# Reading the interface of a minibinder against an SGNH/GDSL hydrolase

The starting design is a helical minibinder of 71 residues, modelled with its first and third helices against an SGNH/GDSL hydrolase family protein from Thermomonosporaceae.

Target sequence: MKRPISFPHQLLRLLLAPVVLVQARRTARRSPRLDPASGAEHGVTAGTEPTFRFVLIGDSTAAGVGAPVHAEALPGFLAEALQGQLQRSVAWSVTGKRGATARRVVTDLVPALNGTDPDLVVITVGINDLIRRRSLEQWGADLTDLISTLRARYGNAEVIVAGMPPVHRFPAIPQPMRLVIGAQARAMDRIMREVAHANGAVHAPMDEAMASDRELFASDGIHPSSDGYRVWANDLAGLISPLTVQPAH

Starting design: SDDEEDAALFKAAKKAAKAYLRLARENAPYDTAEERKALFDKIARKVKPYFKDDDDFEYFAYILRQFLNVP

Backbone model:
Amino acid sequence: MKRPISFPHQLLRLLLAPVVLVQARRTARRSPRLDPASGAEHGVTAGTEPTFRFVLIGDSTAAGVGAPVHAEALPGFLAEALQGQLQRSVAWSVTGKRGATARRVVTDLVPALNGTDPDLVVITVGINDLIRRRSLEQWGADLTDLISTLRARYGNAEVIVAGMPPVHRFPAIPQPMRLVIGAQARAMDRIMREVAHANGAVHAPMDEAMASDRELFASDGIHPSSDGYRVWANDLAGLISPLTVQPAH
Amino acid sequence: SDDEEDAALFKAAKKAAKAYLRLARENAPYDTAEERKALFDKIARKVKPYFKDDDDFEYFAYILRQFLNVP
């Protein structure tokens, strides 16, 4: 349960509310609408058997918004990084939808999953829950449903939820909006960690250094560029690889 | 124009913030979840007409929920 903000902080944030609302509306009007990545929504790397298999499911970052093709977005670069670390062939598939909240992923995307059971499920959600103004309580409940549904469906897979991005460093978001949105994103990330732990999944926090260079962002100043996806994928692979090593037998 | 719409939104949000402060003082204390929800509903009903766009009102209401710790 979140403690109420103290009265002096409540007054300060109320004074910021008119500015933040105008900034949010301006940001929504000015953001270019980038297309999802094109190309095959599955692939496999070279390498030795047994093939390591993962599914990436989530929002616009799973849809590869900001990169031209999935091979140059999160799933392609993650497959390359994992192949290098595991010394195995890596097969991947991606299911992503711009605008998806955790609830939407549960209701619309998870039922559409098909194919061979994966060794790993990677979840990228949360920004749209922030944008659509989900309460922290609703966020926790929806994320719990998503993780537990995937765990029940793919009982032998690791489930990893990628952390909230460092929205306070997004080029497209001005101050003081960064402060307000950033605080909410950090609160959502803390809940993500707690929910993952409680449900046998792994929270993969996003390093703020990923937002250190404008070239890591697509033209909208929000989504990763291909370079941003590569950096993110390498960071994820470093966190994932130790978790996916299976004992002998 | 966009500038005129932004000024109108700023003015509406400022008016809504003032109404919140007045109603919060008039209805203190609100220590229980039920009392905070009742206060939220009262404020939301009062300020909804200040906003021309339902999305703008919903964003203000979202901020208000956070301040009052209402689900």

Most of the site is a target helix with a hydrophobic stretch followed by a cluster of arginines. On binder helix 1, Leu9, Phe10, Ala13, Ala17, Tyr20 and Leu21 line the hydrophobic stretch, while Asp2, Glu5 and Asp6 pair with the arginines. Binder helix 3 adds a salt bridge from Asp56, and its Tyr59 and Tyr62 reach a target loop at Arg133.

All structures and binding outcomes here come from computation, and none has been measured. Each trial makes one mutation in the binder and compares it with the baseline, the best design so far.

## Trial 1: leucine 9 to isoleucine

What happens when binder Leu9 gives way to its isomer?

Prediction: Binding is greatly reduced. Leu9 lies against target Leu21, Val22 and Arg25, and the variant cannot be placed reliably on the target. Isoleucine branches closer to the backbone, which may spoil both the fit and the helix.

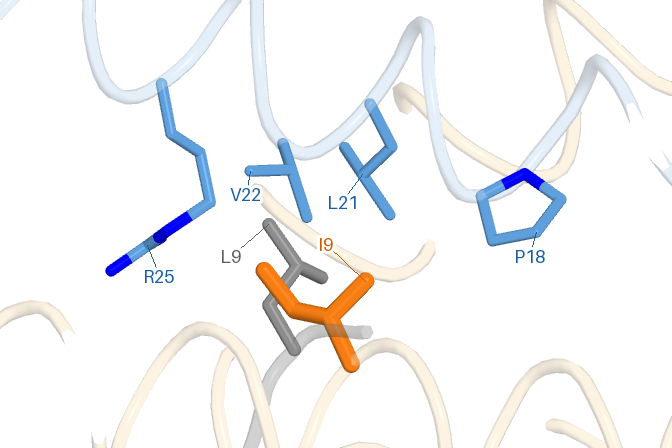
Leucine 9 to isoleucine beside target Leu21, Val22 and Arg25, with the old side chain gray, the new one orange and target residues blue. In every panel, a dashed line is a polar contact in that particular model; a bond that most other predictions lack is treated as absent in the text.

## Trial 2: alanine 13 to valine

How does a slightly larger side chain fare at binder position 13?

Prediction: The variant scores far below the baseline. The methyl group of Ala13 rests on target Pro18, whereas valine leaves the binding arrangement uncertain. The helices probably approach too closely here for a branched side chain.

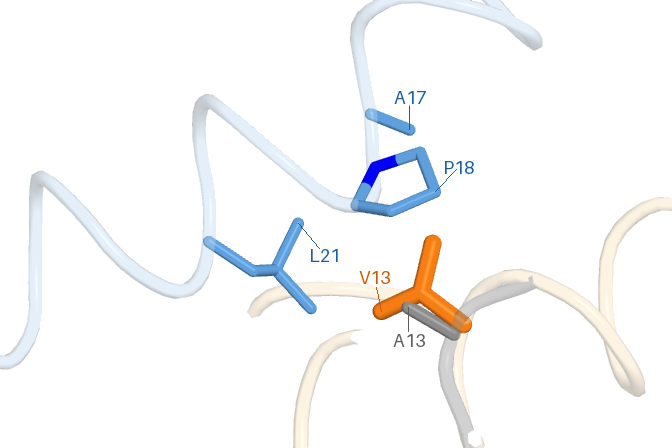
Alanine 13 to valine, laid onto the baseline pose near target Ala17, Pro18 and Leu21.

## Trial 3: phenylalanine 10 to isoleucine

What follows from exchanging an aromatic ring for an aliphatic group?

Prediction: Computed affinity decreases sharply. Binder Phe10 covers target Pro18, Val19 and Val22, and no dependable complex emerges with isoleucine. The smaller side chain may be unable to span this hydrophobic patch.

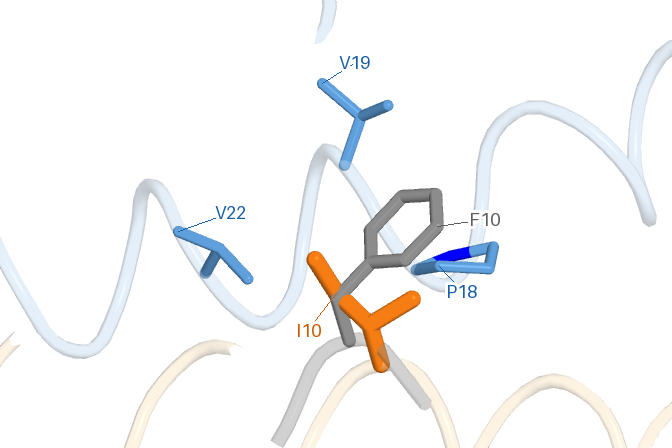
Phenylalanine 10 to isoleucine beside target Pro18, Val19 and Val22.

## Trial 4: alanine 13 to isoleucine

How does isoleucine compare with alanine opposite target Pro18?

Prediction: This design is expected to bind far worse. Binder Ala13 meets the proline ring directly, but the variant has no well-defined position. As with valine, added bulk plausibly holds the helices apart.

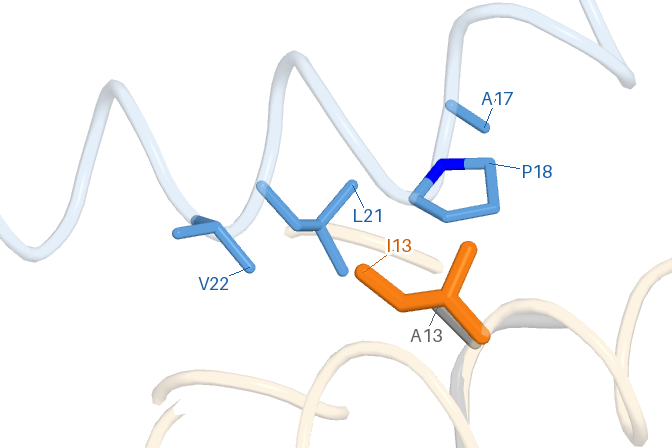
Alanine 13 to isoleucine, overlaid on the baseline pose near target Ala17, Pro18, Leu21 and Val22.

## Trial 5: leucine 9 to lysine

What does a positive charge do at binder position 9?

Prediction: Modelled binding is much reduced. Leucine's contacts with target Leu21, Val22 and Arg25 give way to an uncertain interface. Lysine would bring a charge beside hydrophobic residues and an arginine, probably an unfavorable setting on both counts.

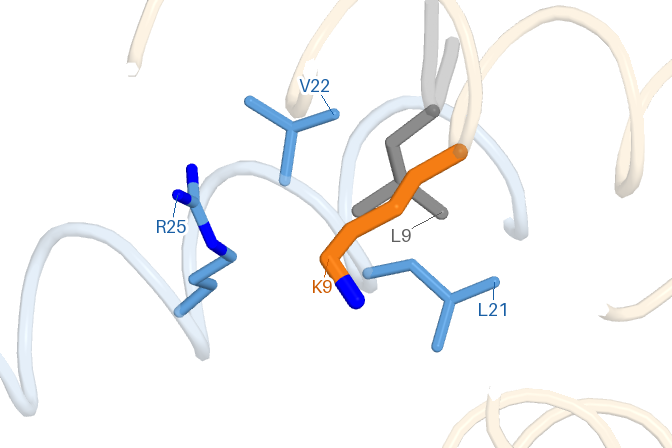
Leucine 9 to lysine beside target Leu21, Val22 and Arg25.

## Trial 6: aspartate 6 to isoleucine

What comes of making binder position 6 hydrophobic?

Prediction: The mutation brings a large decrease in computed affinity. Asp6 touches target Val22 and forms salt bridges with target Arg26 and Arg29. Isoleucine might suit the valine but cannot pair with the arginines, which may explain why the variant finds no convincing placement.

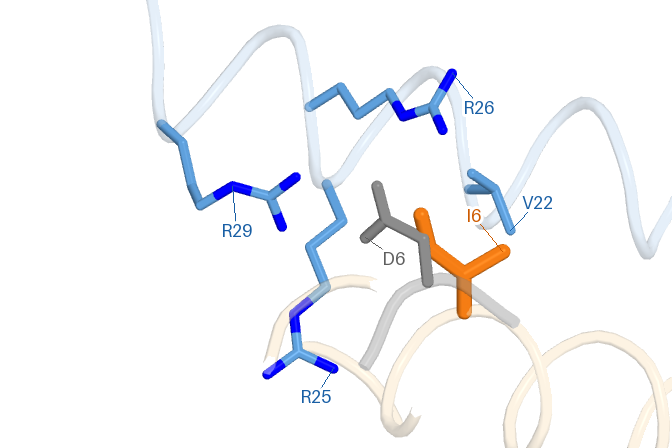
Aspartate 6 to isoleucine, laid onto the baseline pose near target Val22, Arg25, Arg26 and Arg29.

## Trial 7: aspartate 56 to asparagine

How does a neutral amide of similar shape compare with binder Asp56?

Prediction: It scores below the baseline. Asp56, on helix 3, forms a salt bridge with target Arg25, and with asparagine the docking is in doubt. The shape changes little, so the lost charge is the likely cause.

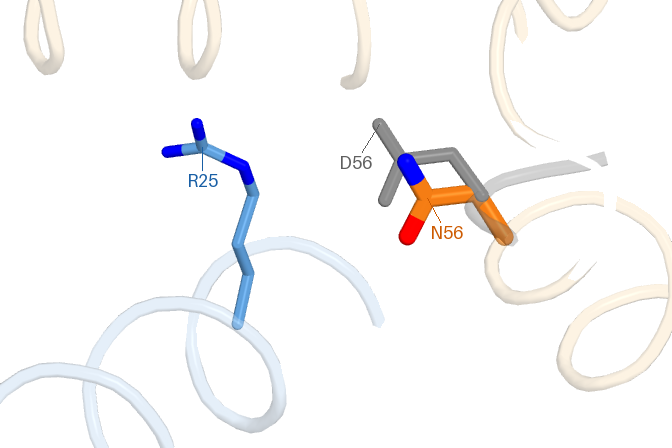
Aspartate 56 to asparagine beside target Arg25.

## Trial 8: aspartate 56 to glutamine

What does a longer amide do at the same position?

Prediction: Modelled binding is again reduced. Glutamine cannot reproduce the salt bridge to target Arg25, and no trustworthy complex results. Extra reach seems to be no substitute for charge.

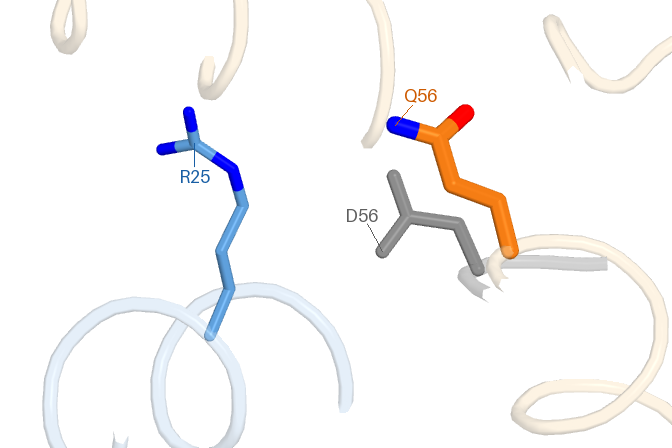
Aspartate 56 to glutamine beside target Arg25.

## Trial 9: leucine 9 to phenylalanine

How does an aromatic ring fare at binder position 9?

Prediction: The variant is expected to bind much worse. Leucine sits among target Leu21, Val22 and Arg25, while the ring's contacts cannot be assigned with confidence. Phenylalanine may be too broad and rigid for that space.

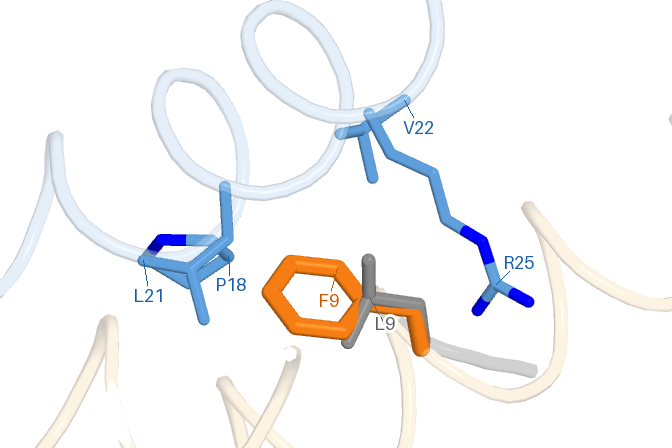
Leucine 9 to phenylalanine, overlaid on the baseline pose near target Pro18, Leu21, Val22 and Arg25.

## Trial 10: alanine 13 to leucine

What happens when binder position 13 branches farther from the backbone?

Prediction: Computed affinity decreases steeply. The baseline's contact between Ala13 and target Pro18 has no reliable counterpart in the variant. Leucine is comfortable in helices, so size looks like the problem it shares with valine and isoleucine.

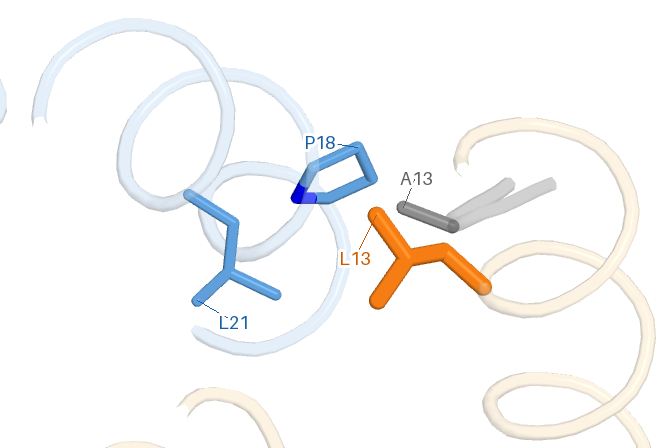
Alanine 13 to leucine beside target Pro18 and Leu21.

## Trial 11: leucine 9 to methionine

How does a flexible hydrophobic chain compare with binder Leu9?

Prediction: Methionine scores far below leucine. The packing against target Leu21, Val22 and Arg25 gives way to an unresolved arrangement. Taken with the other mutations here, this suggests that leucine's particular shape matters as well as its hydrophobicity.

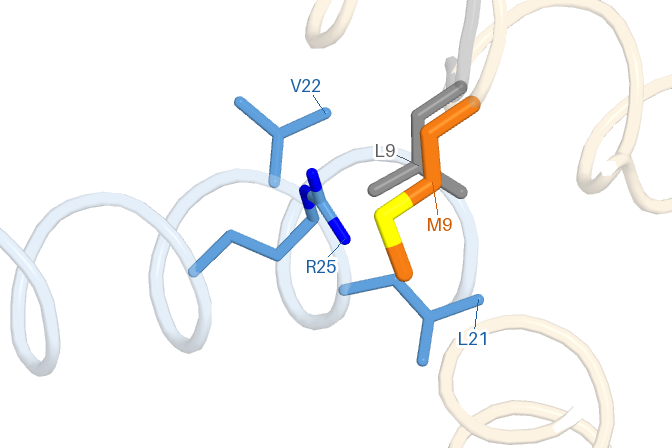
Leucine 9 to methionine beside target Leu21, Val22 and Arg25.

## Trial 12: phenylalanine 10 to leucine

What does leucine do in place of binder Phe10?

Prediction: Modelled binding is strongly reduced. Without the ring across target Pro18, Val19 and Val22, the binder's position becomes uncertain. Leucine, like isoleucine, may offer too little flat surface.

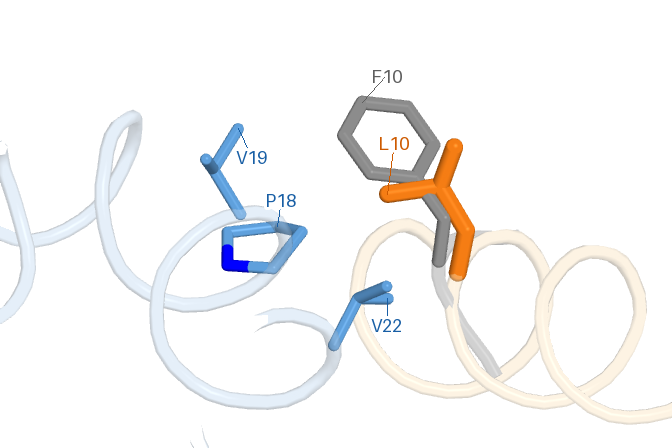
Phenylalanine 10 to leucine beside target Pro18, Val19 and Val22.

## Trial 13: alanine 13 to glutamate

What is the effect of an acid at binder position 13?

Prediction: The design is expected to bind far worse. Alanine's partner is the nonpolar target Pro18, and glutamate yields no credible complex. Although the target carries arginines farther along, this spot probably accepts neither the bulk nor the charge.

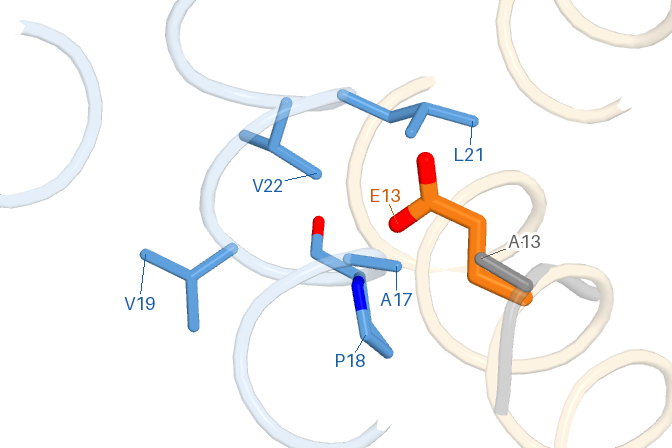
Alanine 13 to glutamate, laid onto the baseline pose near target Ala17, Pro18 and Leu21.

## Trial 14: alanine 17 to leucine

How does a larger hydrophobic residue fare at binder position 17?

Prediction: Computed affinity increases. Binder Ala17 touches only target Leu14, whereas leucine reaches target Leu15 too. One helical turn from binder Ala13, there appears to be room to bury more nonpolar surface.

Elsewhere, binder Lys14, Ile63 and Phe67 gain contacts with target Pro18, Leu14 and Phe7, respectively. Binder Glu5 loses its salt bridge to target Arg25, and binder Leu21 loses touch with target Leu14. The mutation is carried forward in the new baseline.

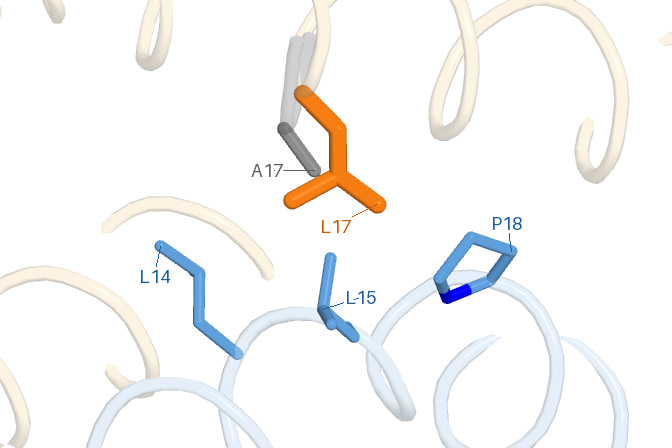
Alanine 17 to leucine beside target Leu14, Leu15 and Pro18.

## Trial 15: phenylalanine 10 to isoleucine

With binder Leu17 in place, what does isoleucine do at position 10?

Prediction: The variant scores far below the new baseline. Phe10 still covers target Pro18, Val19 and Val22, and replacing it again leaves the complex poorly defined. The added packing at binder position 17 apparently cannot compensate for the ring.

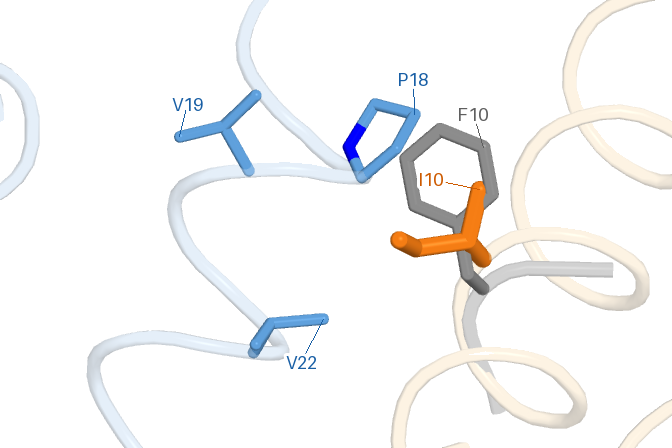
Phenylalanine 10 to isoleucine next to target Pro18, Val19 and Val22.

## Trial 16: tyrosine 62 to methionine

What happens when a flexible chain replaces this ring on binder helix 3?

Prediction: Modelled binding is greatly improved. Tyrosine and methionine both lie against target Arg133 and Gln184, so the direct contacts do not explain the gain.

Around them, binder Phe51, Glu58 and Tyr59 pick up contacts with target Leu21, Arg133 and Ile181, respectively, while binder Phe60 loses its contact with target Leu14. The slimmer side chain may let helix 3 settle more favorably. Met62 joins Leu17 in the baseline.

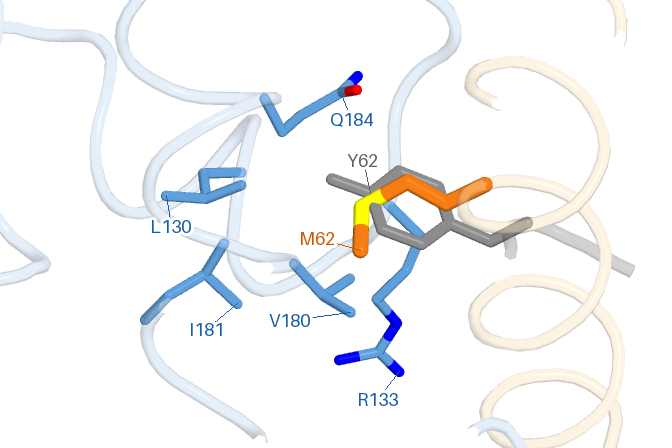
Tyrosine 62 to methionine among target Leu130, Arg133, Val180, Ile181 and Gln184.

## Trial 17: glutamate 58 to serine

How does a small polar residue compare with binder Glu58?

Prediction: Computed binding is essentially unchanged. Glutamate rests against target Arg133, and serine keeps that contact while adding a hydrogen bond to it. The new bond may simply offset a lost charge attraction. The baseline keeps Glu58.

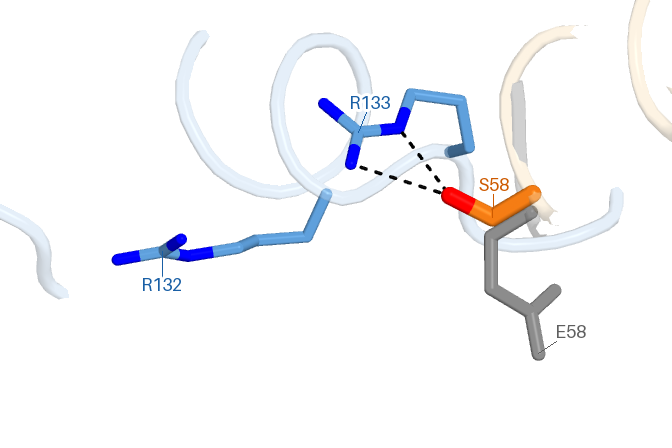
Glutamate 58 to serine beside target Arg132 and Arg133.

## Trial 18: tyrosine 20 to alanine

What follows from trimming binder Tyr20 to a methyl group?

Prediction: The design is expected to bind better. Tyrosine leans on target Leu14, while alanine makes no consistent contact with the target, so the local change does not account for the result.

Binder Leu17 now reaches target Pro18, and binder Gln66 gains a backbone hydrogen bond to target Gln10. Packing is lost between binder Asp6 and target Arg26, and between binder Tyr59 and target Ile181. Removing the ring may let neighboring residues adjust, and alanine may also steady the helix. The mutation is kept.

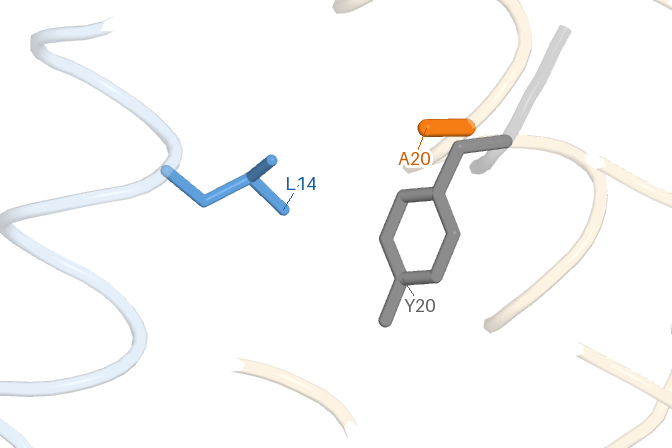
Tyrosine 20 to alanine beside target Leu14.

## The resulting design

The best design overall combines alanine 17 to leucine, tyrosine 62 to methionine and tyrosine 20 to alanine. It is predicted to bind far better than the starting design, and its interface is modelled with confidence.

Final design: SDDEEDAALFKAAKKALKAALRLARENAPYDTAEERKALFDKIARKVKPYFKDDDDFEYFAMILRQFLNVP

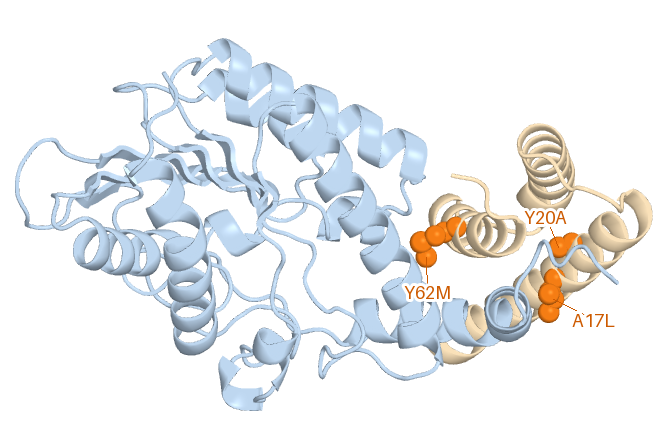
The whole final complex, with the target pale blue, the binder pale orange and the side chains that differ from the start as orange spheres.

## What this target wants from a binder

The predictions favor a closely fitted hydrophobic face on binder helix 1. Leu9 meets target Leu21, Val22 and Arg25, the ring of Phe10 covers target Pro18, Val19 and Val22, and little Ala13 sits against target Pro18. Every replacement tried at these positions sharply reduces predicted binding, even the conservative ones. Farther along the binder, leucine is preferred to alanine at position 17, facing target Leu14 and Leu15, and alanine to tyrosine at position 20.

They also favor acids opposite target Arg25, Arg26 and Arg29, particularly aspartate at binder positions 6 and 56. Near target Arg133 and Gln184, methionine is strongly preferred to tyrosine at binder position 62, while position 58 accepts glutamate or serine about equally.

The changes to avoid, according to these predictions, are enlarging binder Ala13, reshaping or charging Leu9, trading the Phe10 ring for a branched aliphatic chain, and removing the charge from Asp6 or Asp56.